The target, a HipA N-terminal subdomain 1 domain-containing protein from an unclassified Frigoribacterium (possibly a single domain of it): MSADLFGTFTNVRPRYARDSSGHVTAYDVERDGVVLGRLWWDSTVDAASYVPSPSQGDIAMNVGMGWMRRLSDAKARGLPVQEAVAELLLPGAVPKHFGALAPGSRREFTSPDEVRIF

The starting binder, a nanobody (VHH) of 121 residues: QVQLVESGGGLVQAGGSLRLSCAASGRTFSIIFMGWFRQAPGKEREFVAVVYPISGITDYAHSVKGRFTISRDNAKNTVYLQMNSLKPEDTAVYYCAVIIDTPEGYFELYWGQGTQVTVSS

Modelled complex:
Amino acid sequence: MSADLFGTFTNVRPRYARDSSGHVTAYDVERDGVVLGRLWWDSTVDAASYVPSPSQGDIAMNVGMGWMRRLSDAKARGLPVQEAVAELLLPGAVPKHFGALAPGSRREFTSPDEVRIF
Amino acid sequence: QVQLVESGGGLVQAGGSLRLSCAASGRTFSIIFMGWFRQAPGKEREFVAVVYPISGITDYAHSVKGRFTISRDNAKNTVYLQMNSLKPEDTAVYYCAVIIDTPEGYFELYWGQGTQVTVSS
Repeated sequence: MSADLFGTFTNVRPRYARDSSGHVTAYDVERDGVVLGRLWWDSTVDAASYVPSPSQGDIAMNVGMGWMRRLSDAKARGLPVQEAVAELLLPGAVPKHFGALAPGSRREFTSPDEVRIF
Repeated sequence: QVQLVESGGGLVQAGGSLRLSCAASGRTFSIIFMGWFRQAPGKEREFVAVVYPISGITDYAHSVKGRFTISRDNAKNTVYLQMNSLKPEDTAVYYCAVIIDTPEGYFELYWGQGTQVTVSS
């Protein structure tokens, strides 16, 4: 239960689930030729998240905030996750400094835990 | 593998109306985005309107809200843009865009060839 009277004590932004049914699909997030992380989703349970590359430190984490904001915005608009991801592939969907989904990097993984292995 | 056929552009006086159409054919398994973009000379291509077929949600660029209406014909894989109260600033080449969620498990983006809309004073 959130205490909305104060506003500053709760996060009320909607988000996609972060648990999956098993298999997930992902794109690499790239900036300047460097893979910073992966954006994964599972349309069967309306789940999606960003996973930073452990080797890219604070840059990967900071960029991920922008990607999670975009996912939260799409969820707030009522988009199922597959429509949210399709939107993020469009030119200009995300400011350039957050990187972009890399065309052709699409991969299936047997679990979200495997997405963390770069 | 997907062909987009655009129609409906032309010359119209300010205050007038036009209706654009874009029909998708070929390997149109799961269309998850149908939309319109436009490009005026010397400017970047800009978003105009979208319909998301799964959710039914529509959205519009601020500059066209209240004047343009996007709709689709579910049976024909066709998207329409009804453009009312046209202004000279709406003059551009209008492009249809479609995203397919393929059985192979990835998204494919297709663009139409564009149709010219010219709004005279």

Numbering runs sequentially along each chain and follows no antibody scheme. The site centres on target residues R77 to P91, a partly helical stretch in which the acidic E83 and E87 lie among the nonpolar L79, P80, V85, A86, L89 and L90. The nanobody's CDR2 covers the end around target E83, CDR1 meets target A86 and L90, and CDR3 extends from the helix to target W41 and R106. All structures and outcomes here come from computational prediction, and none from experiment. Each design makes one or more replacements in the incumbent, the best binder so far, and is compared with it.

Design 1 combines I54V in CDR2 with F107I in CDR3. Binder I54 rests against target P80, Q82 and E83, with a backbone hydrogen bond to E83, while binder F107 lies on target W41, V85, A86 and L89. The pair is predicted to weaken binding. The complex cannot be modelled reliably, so the new contacts are unknown. Both side chains shrink and may cover less of the target, but this design cannot separate their effects.

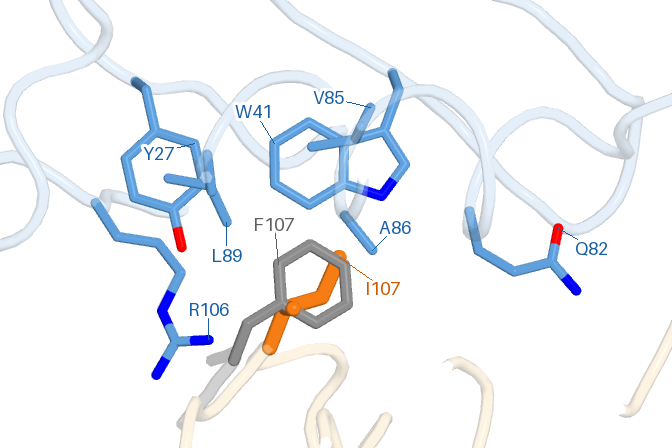
F107I beside target Y27, W41, V85, A86 and L89, with the old side chain in gray, the new one in orange and target residues in blue. The close-ups each come from a single predicted structure, whose polar contacts are dashed; the text counts only contacts that most of the models share.

Design 2 carries S55T in CDR2. The serine touches target P80 and forms both backbone and side-chain hydrogen bonds with target E83. Predicted affinity decreases sharply, and no dependable placement of the binder emerges. Threonine retains a hydroxyl, so the likely difficulty is its added methyl group, which may crowd the site or disturb the loop's shape.

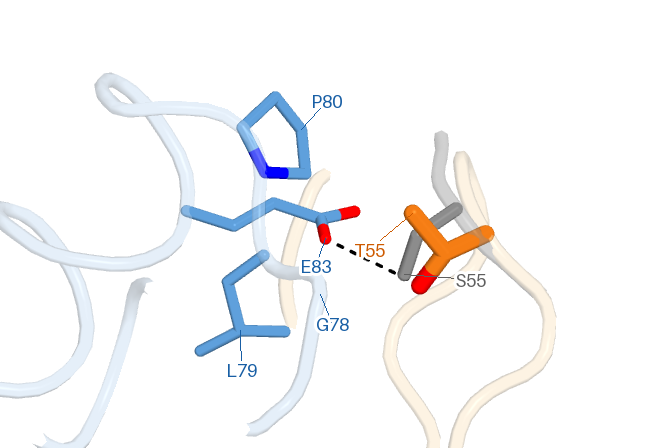
S55T with target G78, L79, P80 and E83.

Design 3 makes two CDR2 replacements, Y52F and D59S. Binder Y52 lies against target L79 and E83 and hydrogen-bonds to target E87, whereas binder D59 only grazes target R77. Together they are predicted to strengthen binding, and both enter the incumbent. F52 keeps the contacts with target L79 and E83 and now rests against E87 without a hydrogen bond, while S59 remains marginal. The tyrosine hydroxyl therefore seems dispensable, perhaps because water can satisfy an exposed carboxylate equally well, although the gain cannot be assigned to either replacement alone.

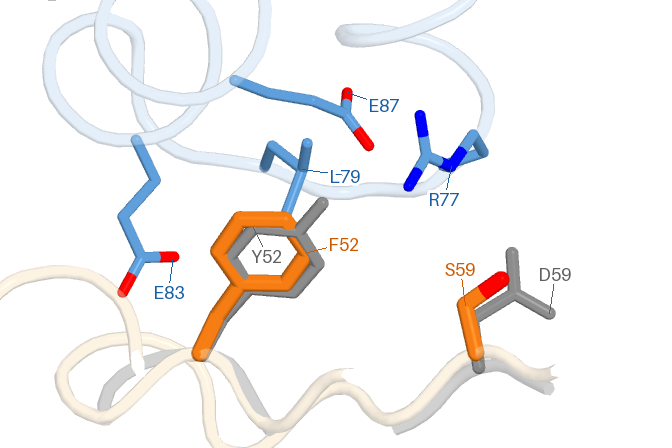
Y52F and D59S with target R77, L79, E83 and E87.

Design 4 introduces S55L, at the serine that still hydrogen-bonds to target E83 in the incumbent. The result is a large decrease in predicted affinity. The modelled arrangement is too uncertain to yield contacts. Leucine has no hydroxyl and is much bulkier than serine, and taken with the threonine result, this suggests a position with little spare room.

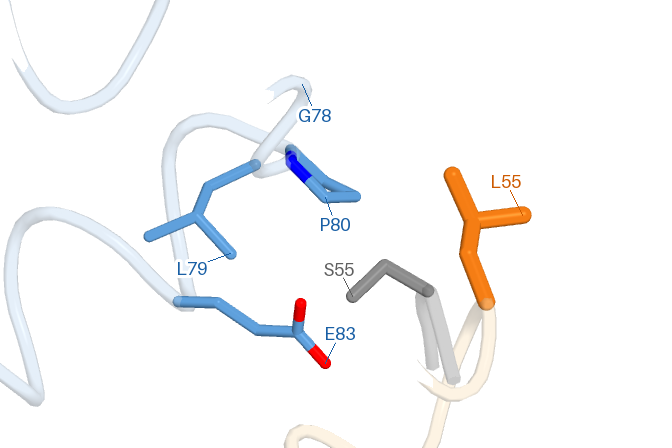
S55L beside target G78, L79, P80 and E83.

In design 5 the replacement is F52A, where the CDR2 ring spans target L79, E83 and E87. It is predicted to weaken binding greatly, leaving the binder without a well-defined position. A methyl group probably cannot fill the space of the ring, which can pack against both leucine and the aliphatic parts of the glutamates.

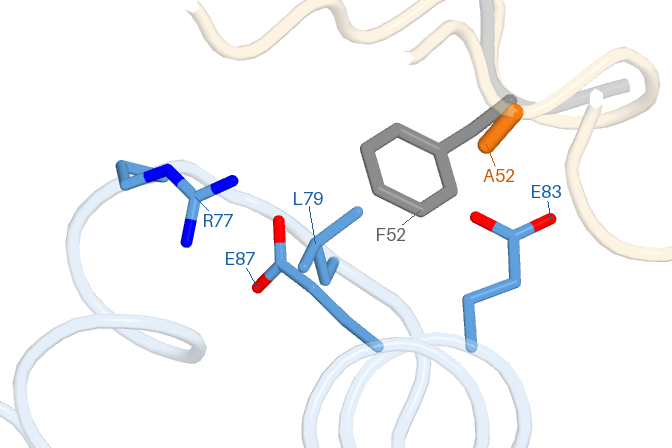
F52A with target R77, L79, E83 and E87.

Design 6 carries I54T, at the isoleucine that contacts target P80, Q82 and E83. Predicted affinity decreases. T54 keeps the backbone hydrogen bond to target E83 and adds another through its side chain, but the isoleucine's packing disappears. Elsewhere, binder F107 gains contact with target Y27. The new polar interaction apparently does not repay the lost nonpolar contact, as often happens when a hydroxyl must give up water to form it.

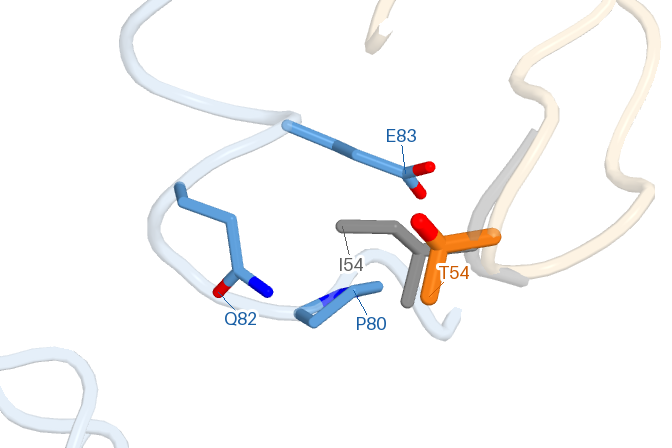
I54T with target P80, Q82 and E83.

Design 7 makes the CDR3 replacement F107L, where the phenylalanine occupies the patch formed by target W41, V85, A86 and L89. Predicted affinity increases, and L107 joins F52 and S59 in the incumbent. The leucine touches target W41, V85 and A86 but, in this model, no longer L89. Contacts alone do not explain the gain; a smaller, more flexible hydrophobic side chain may simply settle more easily against the helix.

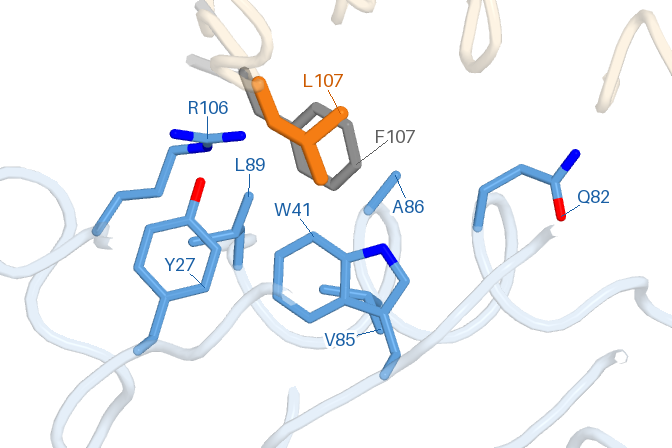
F107L among target Y27, W41, V85, A86 and L89.

Design 8 pairs I32E in CDR1 with I57S in CDR2. Binder I32 contacts target Q82 and A86, and binder I57 contacts target G78 and L79. The combination is predicted to weaken binding severely, and it gives no trustworthy model of the complex. Both replacements remove nonpolar surface, and the glutamate may also bring a negative charge near target E83. Either or both could be responsible.

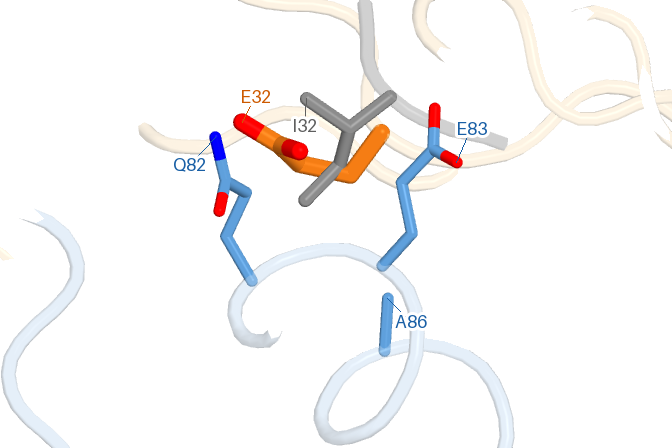
I32E with target Q82, E83 and A86.

Design 9 introduces I54S, again replacing the side chain that lies across target P80, Q82 and E83. Predicted affinity decreases steeply. The binder's placement is too doubtful for new contacts to be read. Serine is polar like threonine but lacks its methyl group, so the heavier penalty is consistent with a need for nonpolar bulk here.

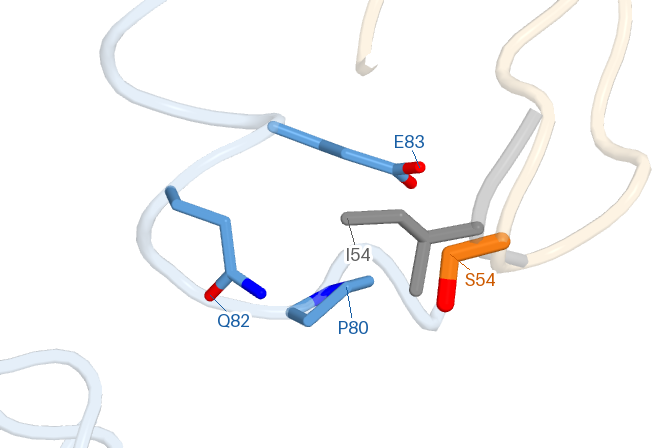
I54S beside target P80, Q82 and E83.

In design 10, I57F changes the CDR2 residue resting on the target loop at G78 and L79. This replacement is predicted to weaken binding. F57 retains target L79 and reaches R77, but loses G78. Because glycine has no side chain, it allows a close approach to the backbone, and isoleucine may fit that contour better than a broad, rigid ring.

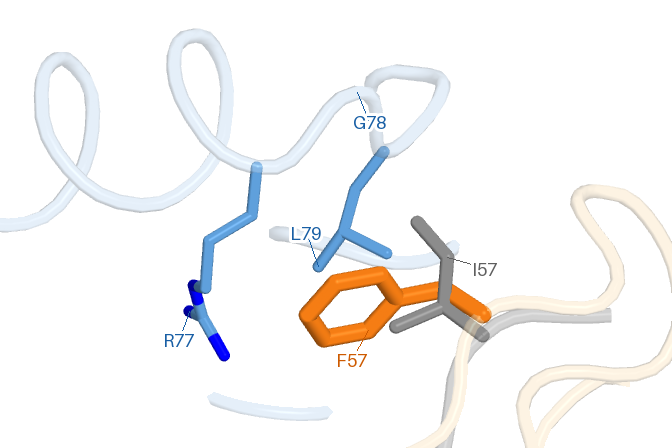
I57F with target R77, G78 and L79.

Design 11 carries D101E, at a CDR3 aspartate that has no consistent contact with the target. It is predicted to strengthen binding, and the incumbent takes on E101. The glutamate hydrogen-bonds to target S43 and leans on target Q82. In the binder's framework, F37 gains contact with target P91, and W111 with target L90. Since the charge is unchanged, the likely benefit is the reach of one extra methylene, perhaps accompanied by a small shift in how the nanobody sits.

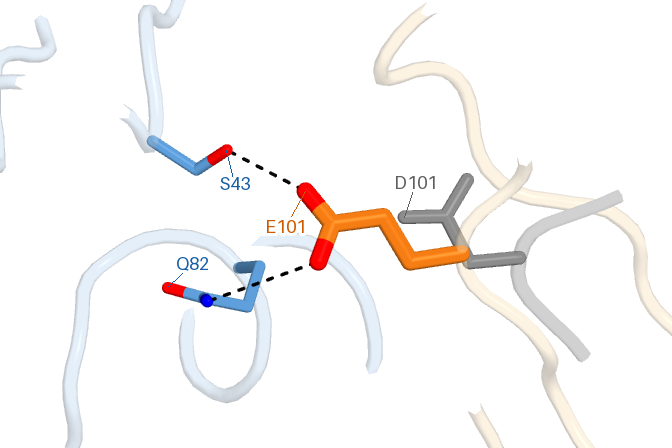
D101E with target S43 and Q82.

Design 12 combines Y106S and L109Y in CDR3. Binder Y106 lies against target T25 and R106, and binder L109 against target L90. Predicted affinity decreases. S106 retains only target R106, and Y109 leaves target L90, merely brushing L89 and P103. Binder E104 gains a backbone hydrogen bond to target R106, but the E101 bond to target S43 and both framework contacts gained in design 11 are lost. Poorer packing along CDR3 is a plausible cause, though the share of each replacement is unknown.

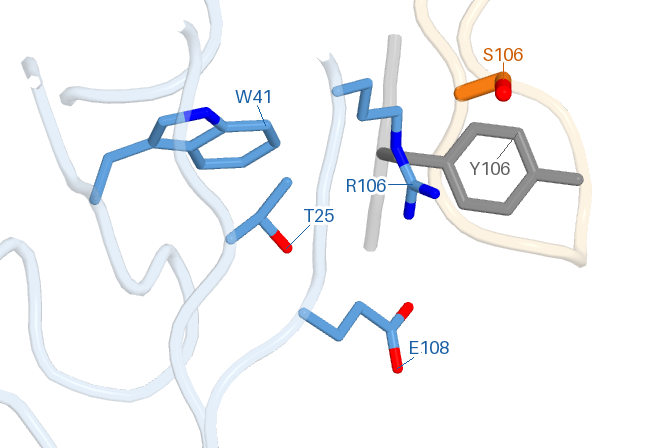
Y106S with target T25, W41, R106 and E108.

Design 13 makes L107F, restoring the starting residue. In the incumbent, the leucine touches target W41, V85, A86 and L89 and has a backbone hydrogen bond to target Y27. The reversal is predicted to weaken binding. F107 keeps the nonpolar contacts and adds target Q82, but lacks the bond to Y27. Binder E104 and G105 gain backbone hydrogen bonds to target R106, while binder I32, F37 and E101 lose their respective interactions with target Q82, P91 and S43. The ring may displace the loop at its neighbours' expense, in agreement with design 7.

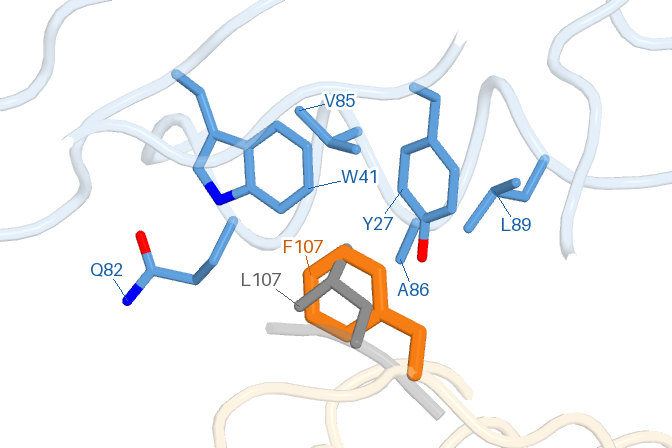
L107F among target Y27, W41, Q82, V85, A86 and L89.

Design 14 introduces I54G at the CDR2 contact with target P80, Q82 and E83. A large decrease in predicted affinity follows. G54 preserves only the backbone hydrogen bond to target E83. Binder E104 and G105 again gain backbone bonds to target R106, but binder E101 loses target S43 and Q82, and binder F37 loses target P91. The isoleucine side chain thus appears to supply local packing and also to help seat the rest of the interface.

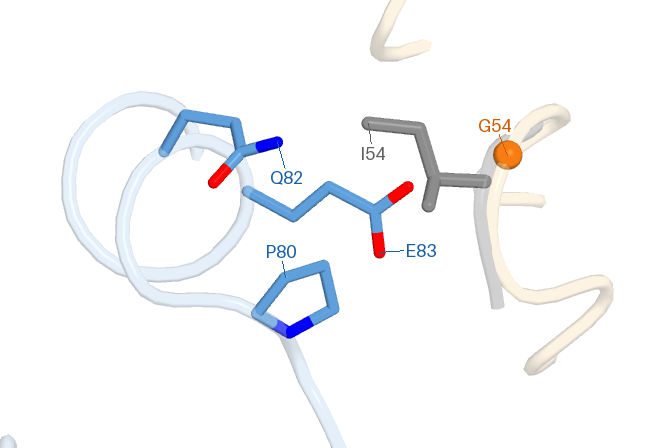
I54G with target P80, Q82 and E83.

In design 15, I32V shortens the CDR1 side chain that touches target Q82 and A86. Predicted affinity is essentially unchanged, and the incumbent keeps I32. V32 holds target Q82 but not A86, while binder Y106 gains contact with target R107. The lost contact may be minor, or the new one may offset it.

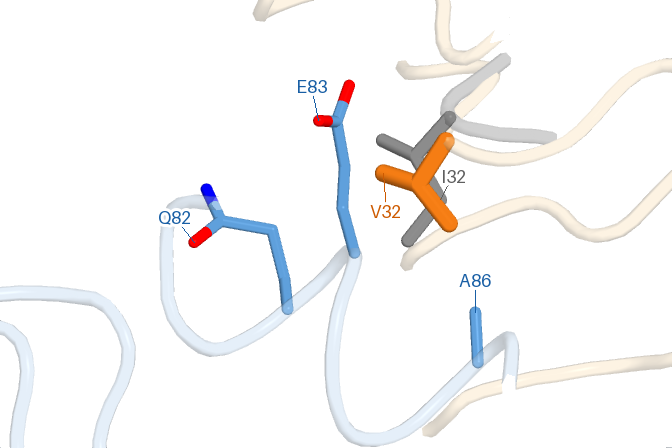
I32V beside target Q82, E83 and A86.

Design 16 carries I54V on its own, at the isoleucine covering target P80, Q82 and E83. The replacement is predicted to weaken binding. V54 retains target P80 and E83, including the backbone hydrogen bond, but no longer reaches Q82. Even one carbon seems to matter here, matching a series in which valine and threonine are costly and the smaller serine and glycine much more so. I54V may therefore have contributed to the outcome of design 1, while the effect of F107I remains unresolved.

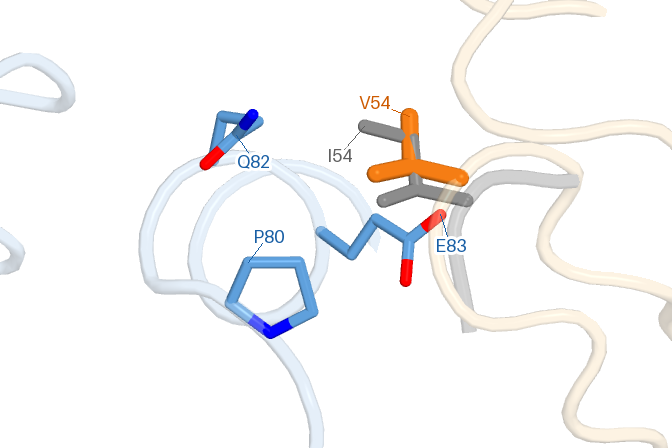
I54V with target P80, Q82 and E83.

The best binder overall is design 11, which carries Y52F, D59S, D101E and F107L. Its predicted affinity is far higher than that of the starting nanobody, and its interface is modelled with confidence.

Its sequence: QVQLVESGGGLVQAGGSLRLSCAASGRTFSIIFMGWFRQAPGKEREFVAVVFPISGITSYAHSVKGRFTISRDNAKNTVYLQMNSLKPEDTAVYYCAVIIETPEGYLELYWGQGTQVTVSS

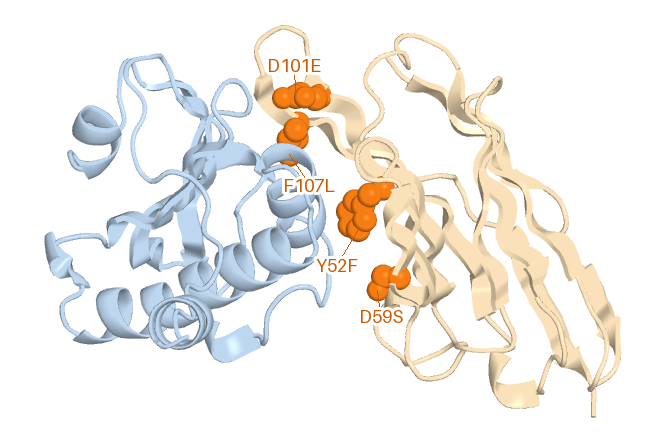
The whole final complex, with the target in pale blue, the binder in pale orange and the side chains of Y52F, D59S, D101E and F107L as orange spheres.

Against this target, the predictions favor closely fitted nonpolar side chains along the helix, supported by a few well-placed hydrogen bonds. In CDR2, that means a ring at position 52 over target L79, E83 and E87, isoleucine at 54 across target P80, Q82 and E83, a small serine at 55 bonded to target E83, and isoleucine rather than phenylalanine at 57. In CDR3, they favor glutamate at 101, long enough to reach target S43, and leucine over phenylalanine at 107 on the patch around target W41. Position 32 accepts isoleucine or valine.

The modelled interface also has binder Y106 against target T25 and R106, binder F33, F37, I99, L109 and W111 clustered around target L90, and a salt bridge from binder E44 to target K96, although none of these positions is varied alone. The predictions disfavor shrinking position 54 or making it polar, enlarging 55, and removing the ring at 52, as well as the pairs I32E with I57S and Y106S with L109Y. Where an extra hydrogen bond comes at the price of hydrophobic packing, they favor keeping the packing.